Side-chain preferences of a minibinder against YhcF

The surface that this binder covers is a mostly helical patch of YhcF, a DNA-binding transcriptional regulator of the GntR family from Bacillota. Arginine and lysine side chains give the patch positive charge, an isoleucine, an alanine and a proline offer nonpolar surface, and asparagine and glutamine supply hydrogen-bonding partners. The binder is a miniprotein of 88 residues. All structures and outcomes here are computed rather than measured, so each statement about binding is a prediction drawn from a modelled interface.

Target sequence: MPWNFDNSIPIYLQIMNEIQRKIFSSELHPGDKLPSIRDLAKEANVNPNTMQKALQELEALGLIQTERTSGKFVTEEEAKILQLKESYIEDKLKPFLTEMKKLGLAKADVIDRITRCKEETT

Starting binder sequence: HPPRISEEHLDAIYSEYADLYLRADELGEVLTDGAKLALWRQIRAYNEEFLALFKQAEANSDSALGFEYVRQIDVVRDKIYELFDQIQ

In the starting model, the binder's first helix lies along the patch, from target Ser36 and Arg38 past Pro48 to Lys53 and Gln56. Its second helix contributes Phe54 and Glu58 near target Arg38. Each mutant is compared with the parent sequence, meaning the best design up to that point.

The first mutant carries Asp19→Arg, in the first helix, where the aspartate forms a hydrogen bond with target Gln56. Predicted affinity is higher, and the change enters the parent sequence. The arginine rests against target Gln52 instead, which suggests that a long side chain lying along this polar surface is worth more than the original hydrogen bond.

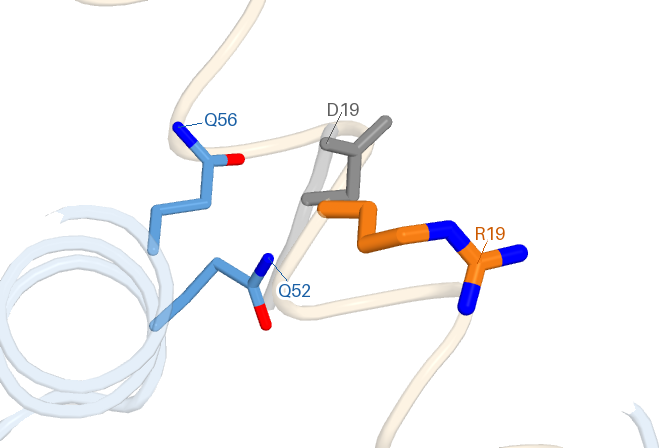
Asp19→Arg beside target Gln52 and Gln56, with the old side chain in gray, the new one in orange and target residues in blue. Dashes in these pictures mark polar contacts in a single prediction; the text follows the consensus of the predictions, so the two can differ.

Tyr14→Trp alters a first-helix residue whose ring sits among target Ile37, Arg38, Ala41 and Pro48. This mutant comes out far behind in the prediction. No reliable binding arrangement emerges, so its contacts cannot be described, but the larger indole may not fit the space that the tyrosine occupies.

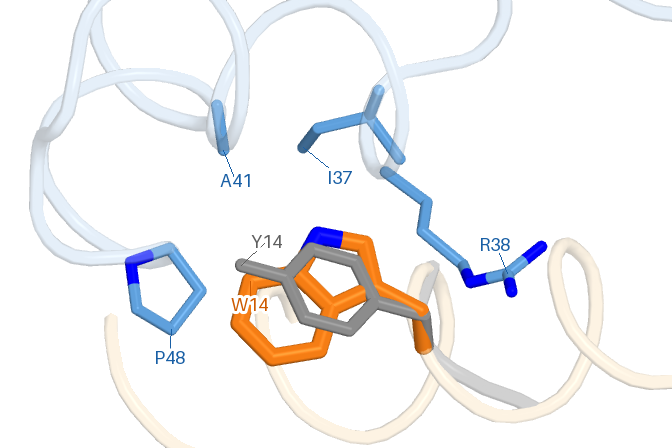
Tyr14→Trp overlaid on the parent pose, with target Ile37, Arg38, Ala41 and Pro48.

On the second helix, Glu58→Ser replaces a glutamate that forms salt bridges with target Arg38 and Lys42. Predicted affinity is much lower, and the binder's placement becomes uncertain. Serine is short and neutral, so the probable cause is the loss of charge pairing with these basic residues.

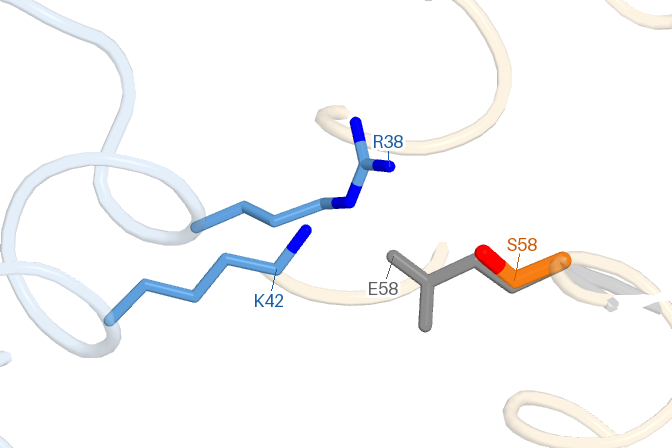
Glu58→Ser overlaid on the parent pose, with target Arg38 and Lys42.

Binder Ser15, in the first helix, only grazes target Ile37. With Ser15→Met, predicted affinity is far lower, and the model offers no trustworthy complex. One possibility is that the serine matters for its small size, which lets the helix approach the target closely.

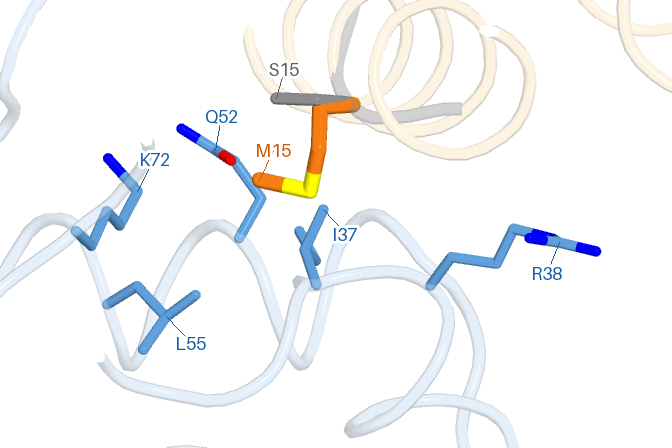
Ser15→Met overlaid on the parent pose, near target Ile37, Arg38, Gln52, Leu55 and Lys72.

Tyr14→Asn puts a small amide in place of the ring that meets target Ile37, Arg38, Ala41 and Pro48. The prediction leaves this mutant far behind the parent sequence, without a dependable pose. Asparagine presumably cannot cover the nonpolar surface beneath the tyrosine.

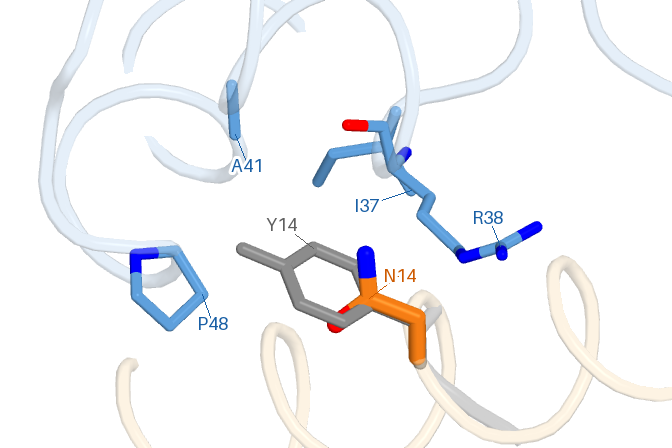
Tyr14→Asn overlaid on the parent pose, with target Ile37, Arg38, Ala41 and Pro48.

Further along the first helix, Tyr21→Met exchanges a residue that, in the current parent sequence, leans on target Asn49. The mutant comes out ahead in the prediction, and Met21 is carried forward with Arg19. The methionine contacts target Pro48 as well as Asn49, perhaps because a flexible nonpolar chain follows the proline's surface more easily than a rigid ring does.

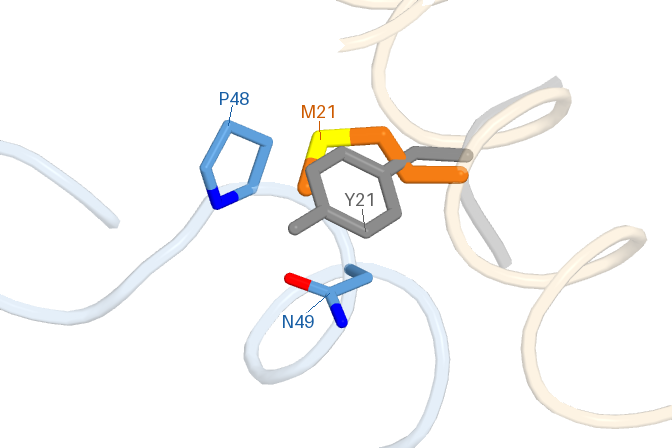
Tyr21→Met beside target Pro48 and Asn49.

Ala18→Val lies one helical turn back, where the alanine's methyl group sits against target Pro48 and Gln52. Here predicted affinity is much lower, and the modelled complex is too uncertain to interpret. The branched valine may crowd a close approach between the proteins, and it also favors a helix less than alanine does.

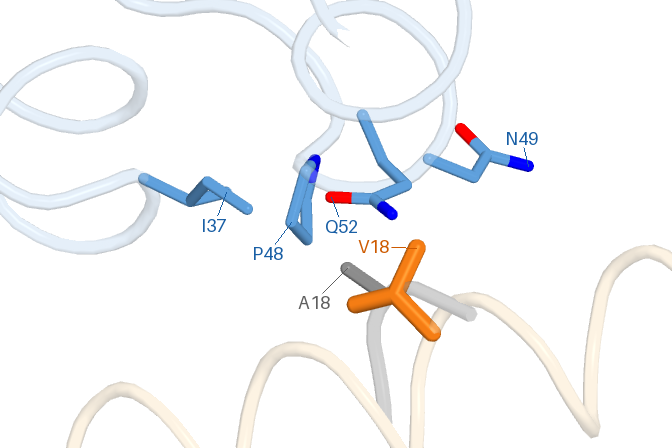
Ala18→Val among target Ile37, Pro48, Asn49 and Gln52.

The neighboring change, Tyr17→Leu, replaces a ring that rests on target Pro48. Predicted affinity is higher, so Leu17 joins Arg19 and Met21 in the parent sequence. The leucine itself hardly reaches the proline, but Leu51 of the binder's second helix now settles against it. The benefit may therefore be indirect, with a smaller residue letting its neighbors fit around Pro48.

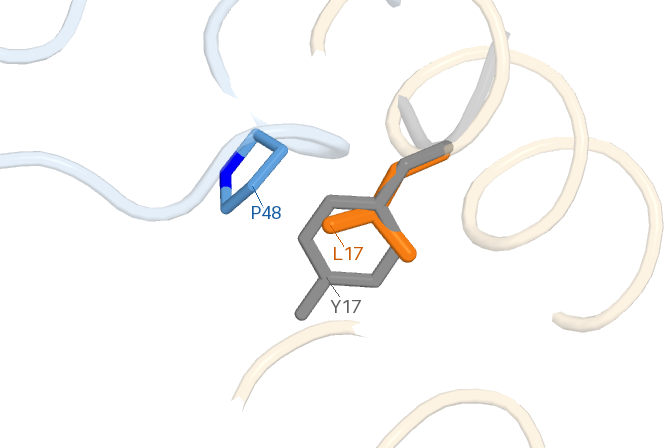
Tyr17→Leu beside target Pro48.

Glu58→His returns to the second-helix glutamate, which now lies against target Arg38 while pairing with both Arg38 and Lys42. The mutant falls far behind in the prediction. Histidine makes a hydrogen bond to Arg38 but neither salt bridge. Elsewhere, binder Leu51 leaves target Pro48, binder Glu26 pairs with target Lys53, and binder Asp11 is no longer close to the like charge of target Asp39. The favorable adjustments apparently cannot make up for the missing acid at position 58.

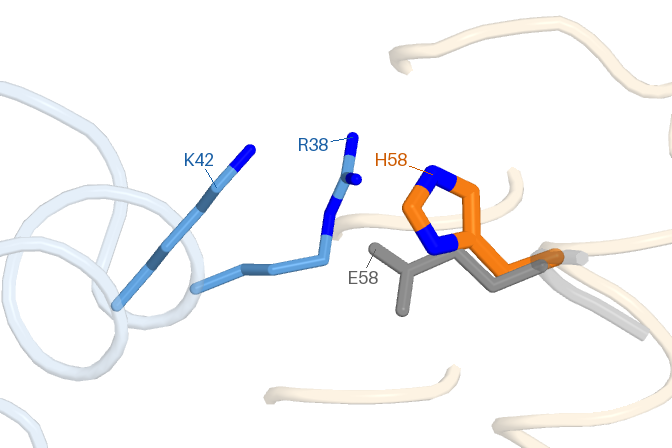
Glu58→His beside target Arg38 and Lys42.

Asp11→Gln neutralizes a first-helix residue with mixed surroundings: the aspartate touches and hydrogen-bonds to target Ser36 and forms a salt bridge with Arg38, but also sits near the negative Asp39. Predicted affinity is far lower. Glutamine preserves the Ser36 contacts and loses both charge interactions, implying that attraction to Arg38 outweighs repulsion from Asp39.

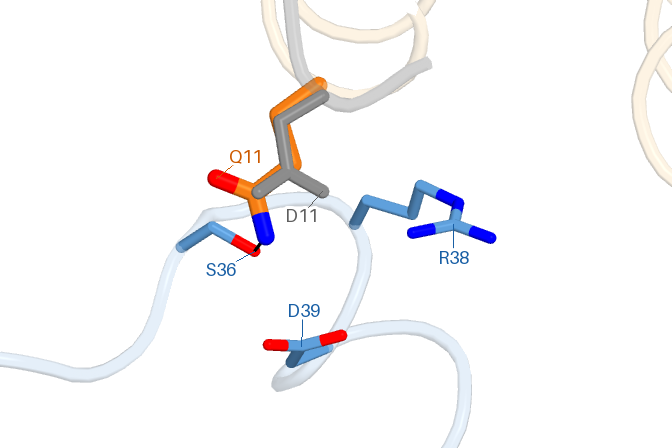
Asp11→Gln beside target Ser36, Arg38 and Asp39.

In Met21→Arg, a charged side chain replaces the methionine lying on target Pro48 and Asn49. This mutant comes out a long way behind in the prediction and has no well-defined docking position. A guanidinium group is costly to remove from water, and probably suits the proline's nonpolar surface poorly.

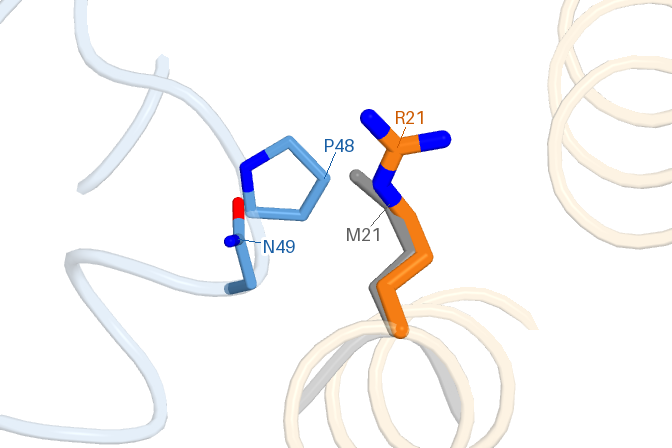
Met21→Arg beside target Pro48 and Asn49.

Glu26→Gln lies late in the first helix, where the parent's glutamate hydrogen-bonds to target Gln56. Predicted affinity is essentially unchanged, and Glu26 stays. The glutamine only brushes target Lys53 and Gln56, so neither the charge nor the hydrogen bond seems to contribute much at this edge of the interface.

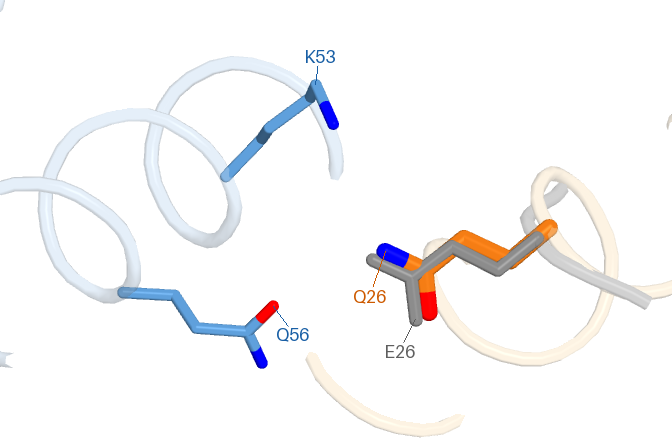
Glu26→Gln beside target Lys53 and Gln56.

Toward the other end of that helix, Leu10→Phe alters a side chain resting against target Arg38. The prediction puts mutant and parent sequence about level, and the leucine is retained. Phenylalanine makes the same contact, suggesting that either nonpolar group can flank the arginine.

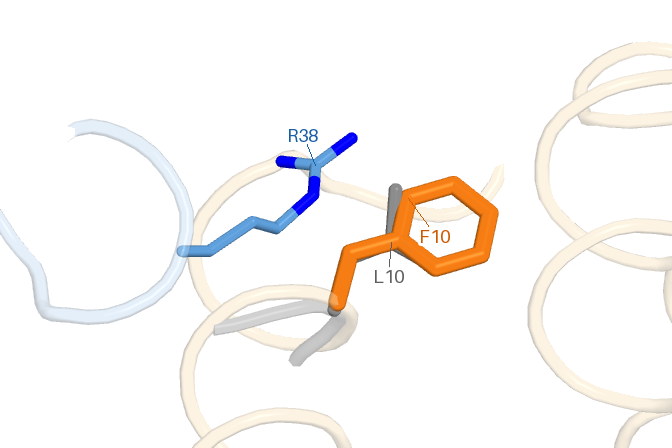
Leu10→Phe beside target Arg38.

Ser15→Leu places a branched nonpolar residue where serine makes glancing contact with target Ile37. Predicted affinity is much lower. The binder shifts on the target, the leucine only skims target Ile37 and Gln52, and binder Asp11 moves away from target Asp39. As with methionine, added bulk at this position may disturb the seating of the helix without supplying useful contact.

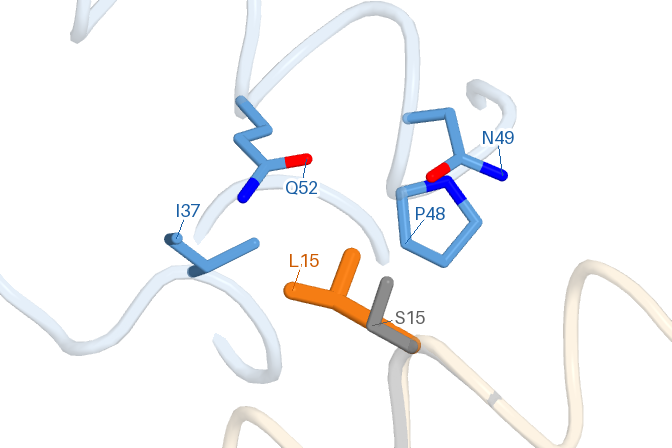
Ser15→Leu with the parent binder overlaid on the mutant pose, near target Ile37, Pro48, Asn49 and Gln52.

Tyr14→Gln offers a longer amide than asparagine at the tyrosine's site against target Ile37, Arg38, Ala41 and Pro48. It comes out far behind in the prediction, and the binder cannot be placed with confidence. The extra length appears to be no substitute for a broad aromatic face.

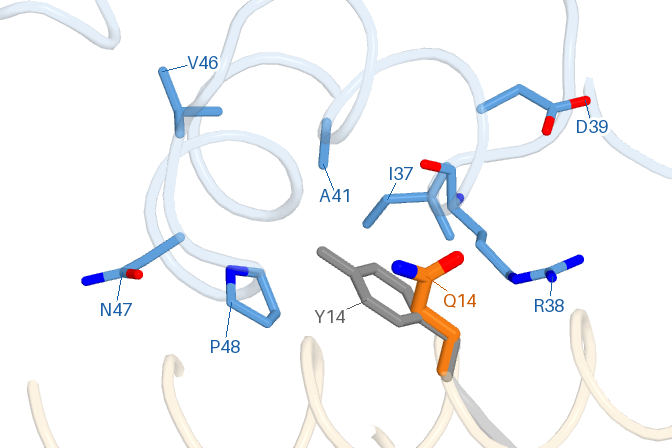
Tyr14→Gln overlaid on the parent pose, with target residues including Ile37, Arg38, Ala41 and Pro48.

Tyr14→Asp introduces an acid where the same ring meets target Arg38 and the nonpolar Ile37, Ala41 and Pro48. Predicted affinity is far lower, with no credible pose to inspect. Although aspartate could in principle pair with the arginine, it probably leaves the nonpolar surface uncovered and puts a charge in unsuitable surroundings.

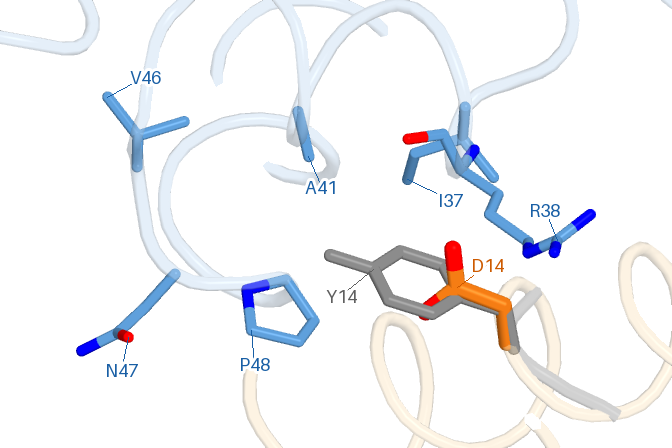
Tyr14→Asp overlaid on the parent pose, with target residues including Ile37, Arg38, Ala41 and Pro48.

The best design in the series is thus Tyr17→Leu + Asp19→Arg + Tyr21→Met. Its predicted affinity is much higher than that of the starting sequence, and its interface is modelled with confidence.

Final binder sequence: HPPRISEEHLDAIYSELARLMLRADELGEVLTDGAKLALWRQIRAYNEEFLALFKQAEANSDSALGFEYVRQIDVVRDKIYELFDQIQ

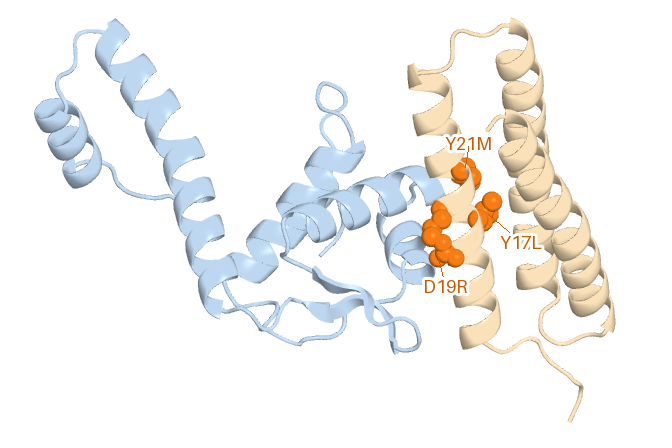
The whole final complex, with the target in pale blue, the binder in pale orange and the changed side chains Leu17, Arg19 and Met21 as orange spheres.

Taken together, the predictions favor a binder that sets acids around target Arg38 and fits closely over target Pro48. Binder Asp11 and Glu58 carry the charge pairing, with Glu58 also reaching target Lys42, and the replacements tried for them are all costly. Binder Glu7 and Phe54 also contact Arg38, though their importance is untested. Position 14 is best served by tyrosine, which spans the arginine and the adjacent nonpolar surface; tryptophan, the amides and aspartate all fare much worse.

Around target Pro48, the predictions prefer methionine at binder position 21 and leucine over tyrosine at 17. Arginine is preferred to aspartate at 19, although it is not among the final model's main contacts and the reason remains uncertain. Positions 10 and 26 tolerate the conservative changes examined. On this computed evidence, the things to avoid are extra bulk at binder Ser15 or Ala18, arginine at 21, loss of the acids at 11 and 58, and replacement of Tyr14.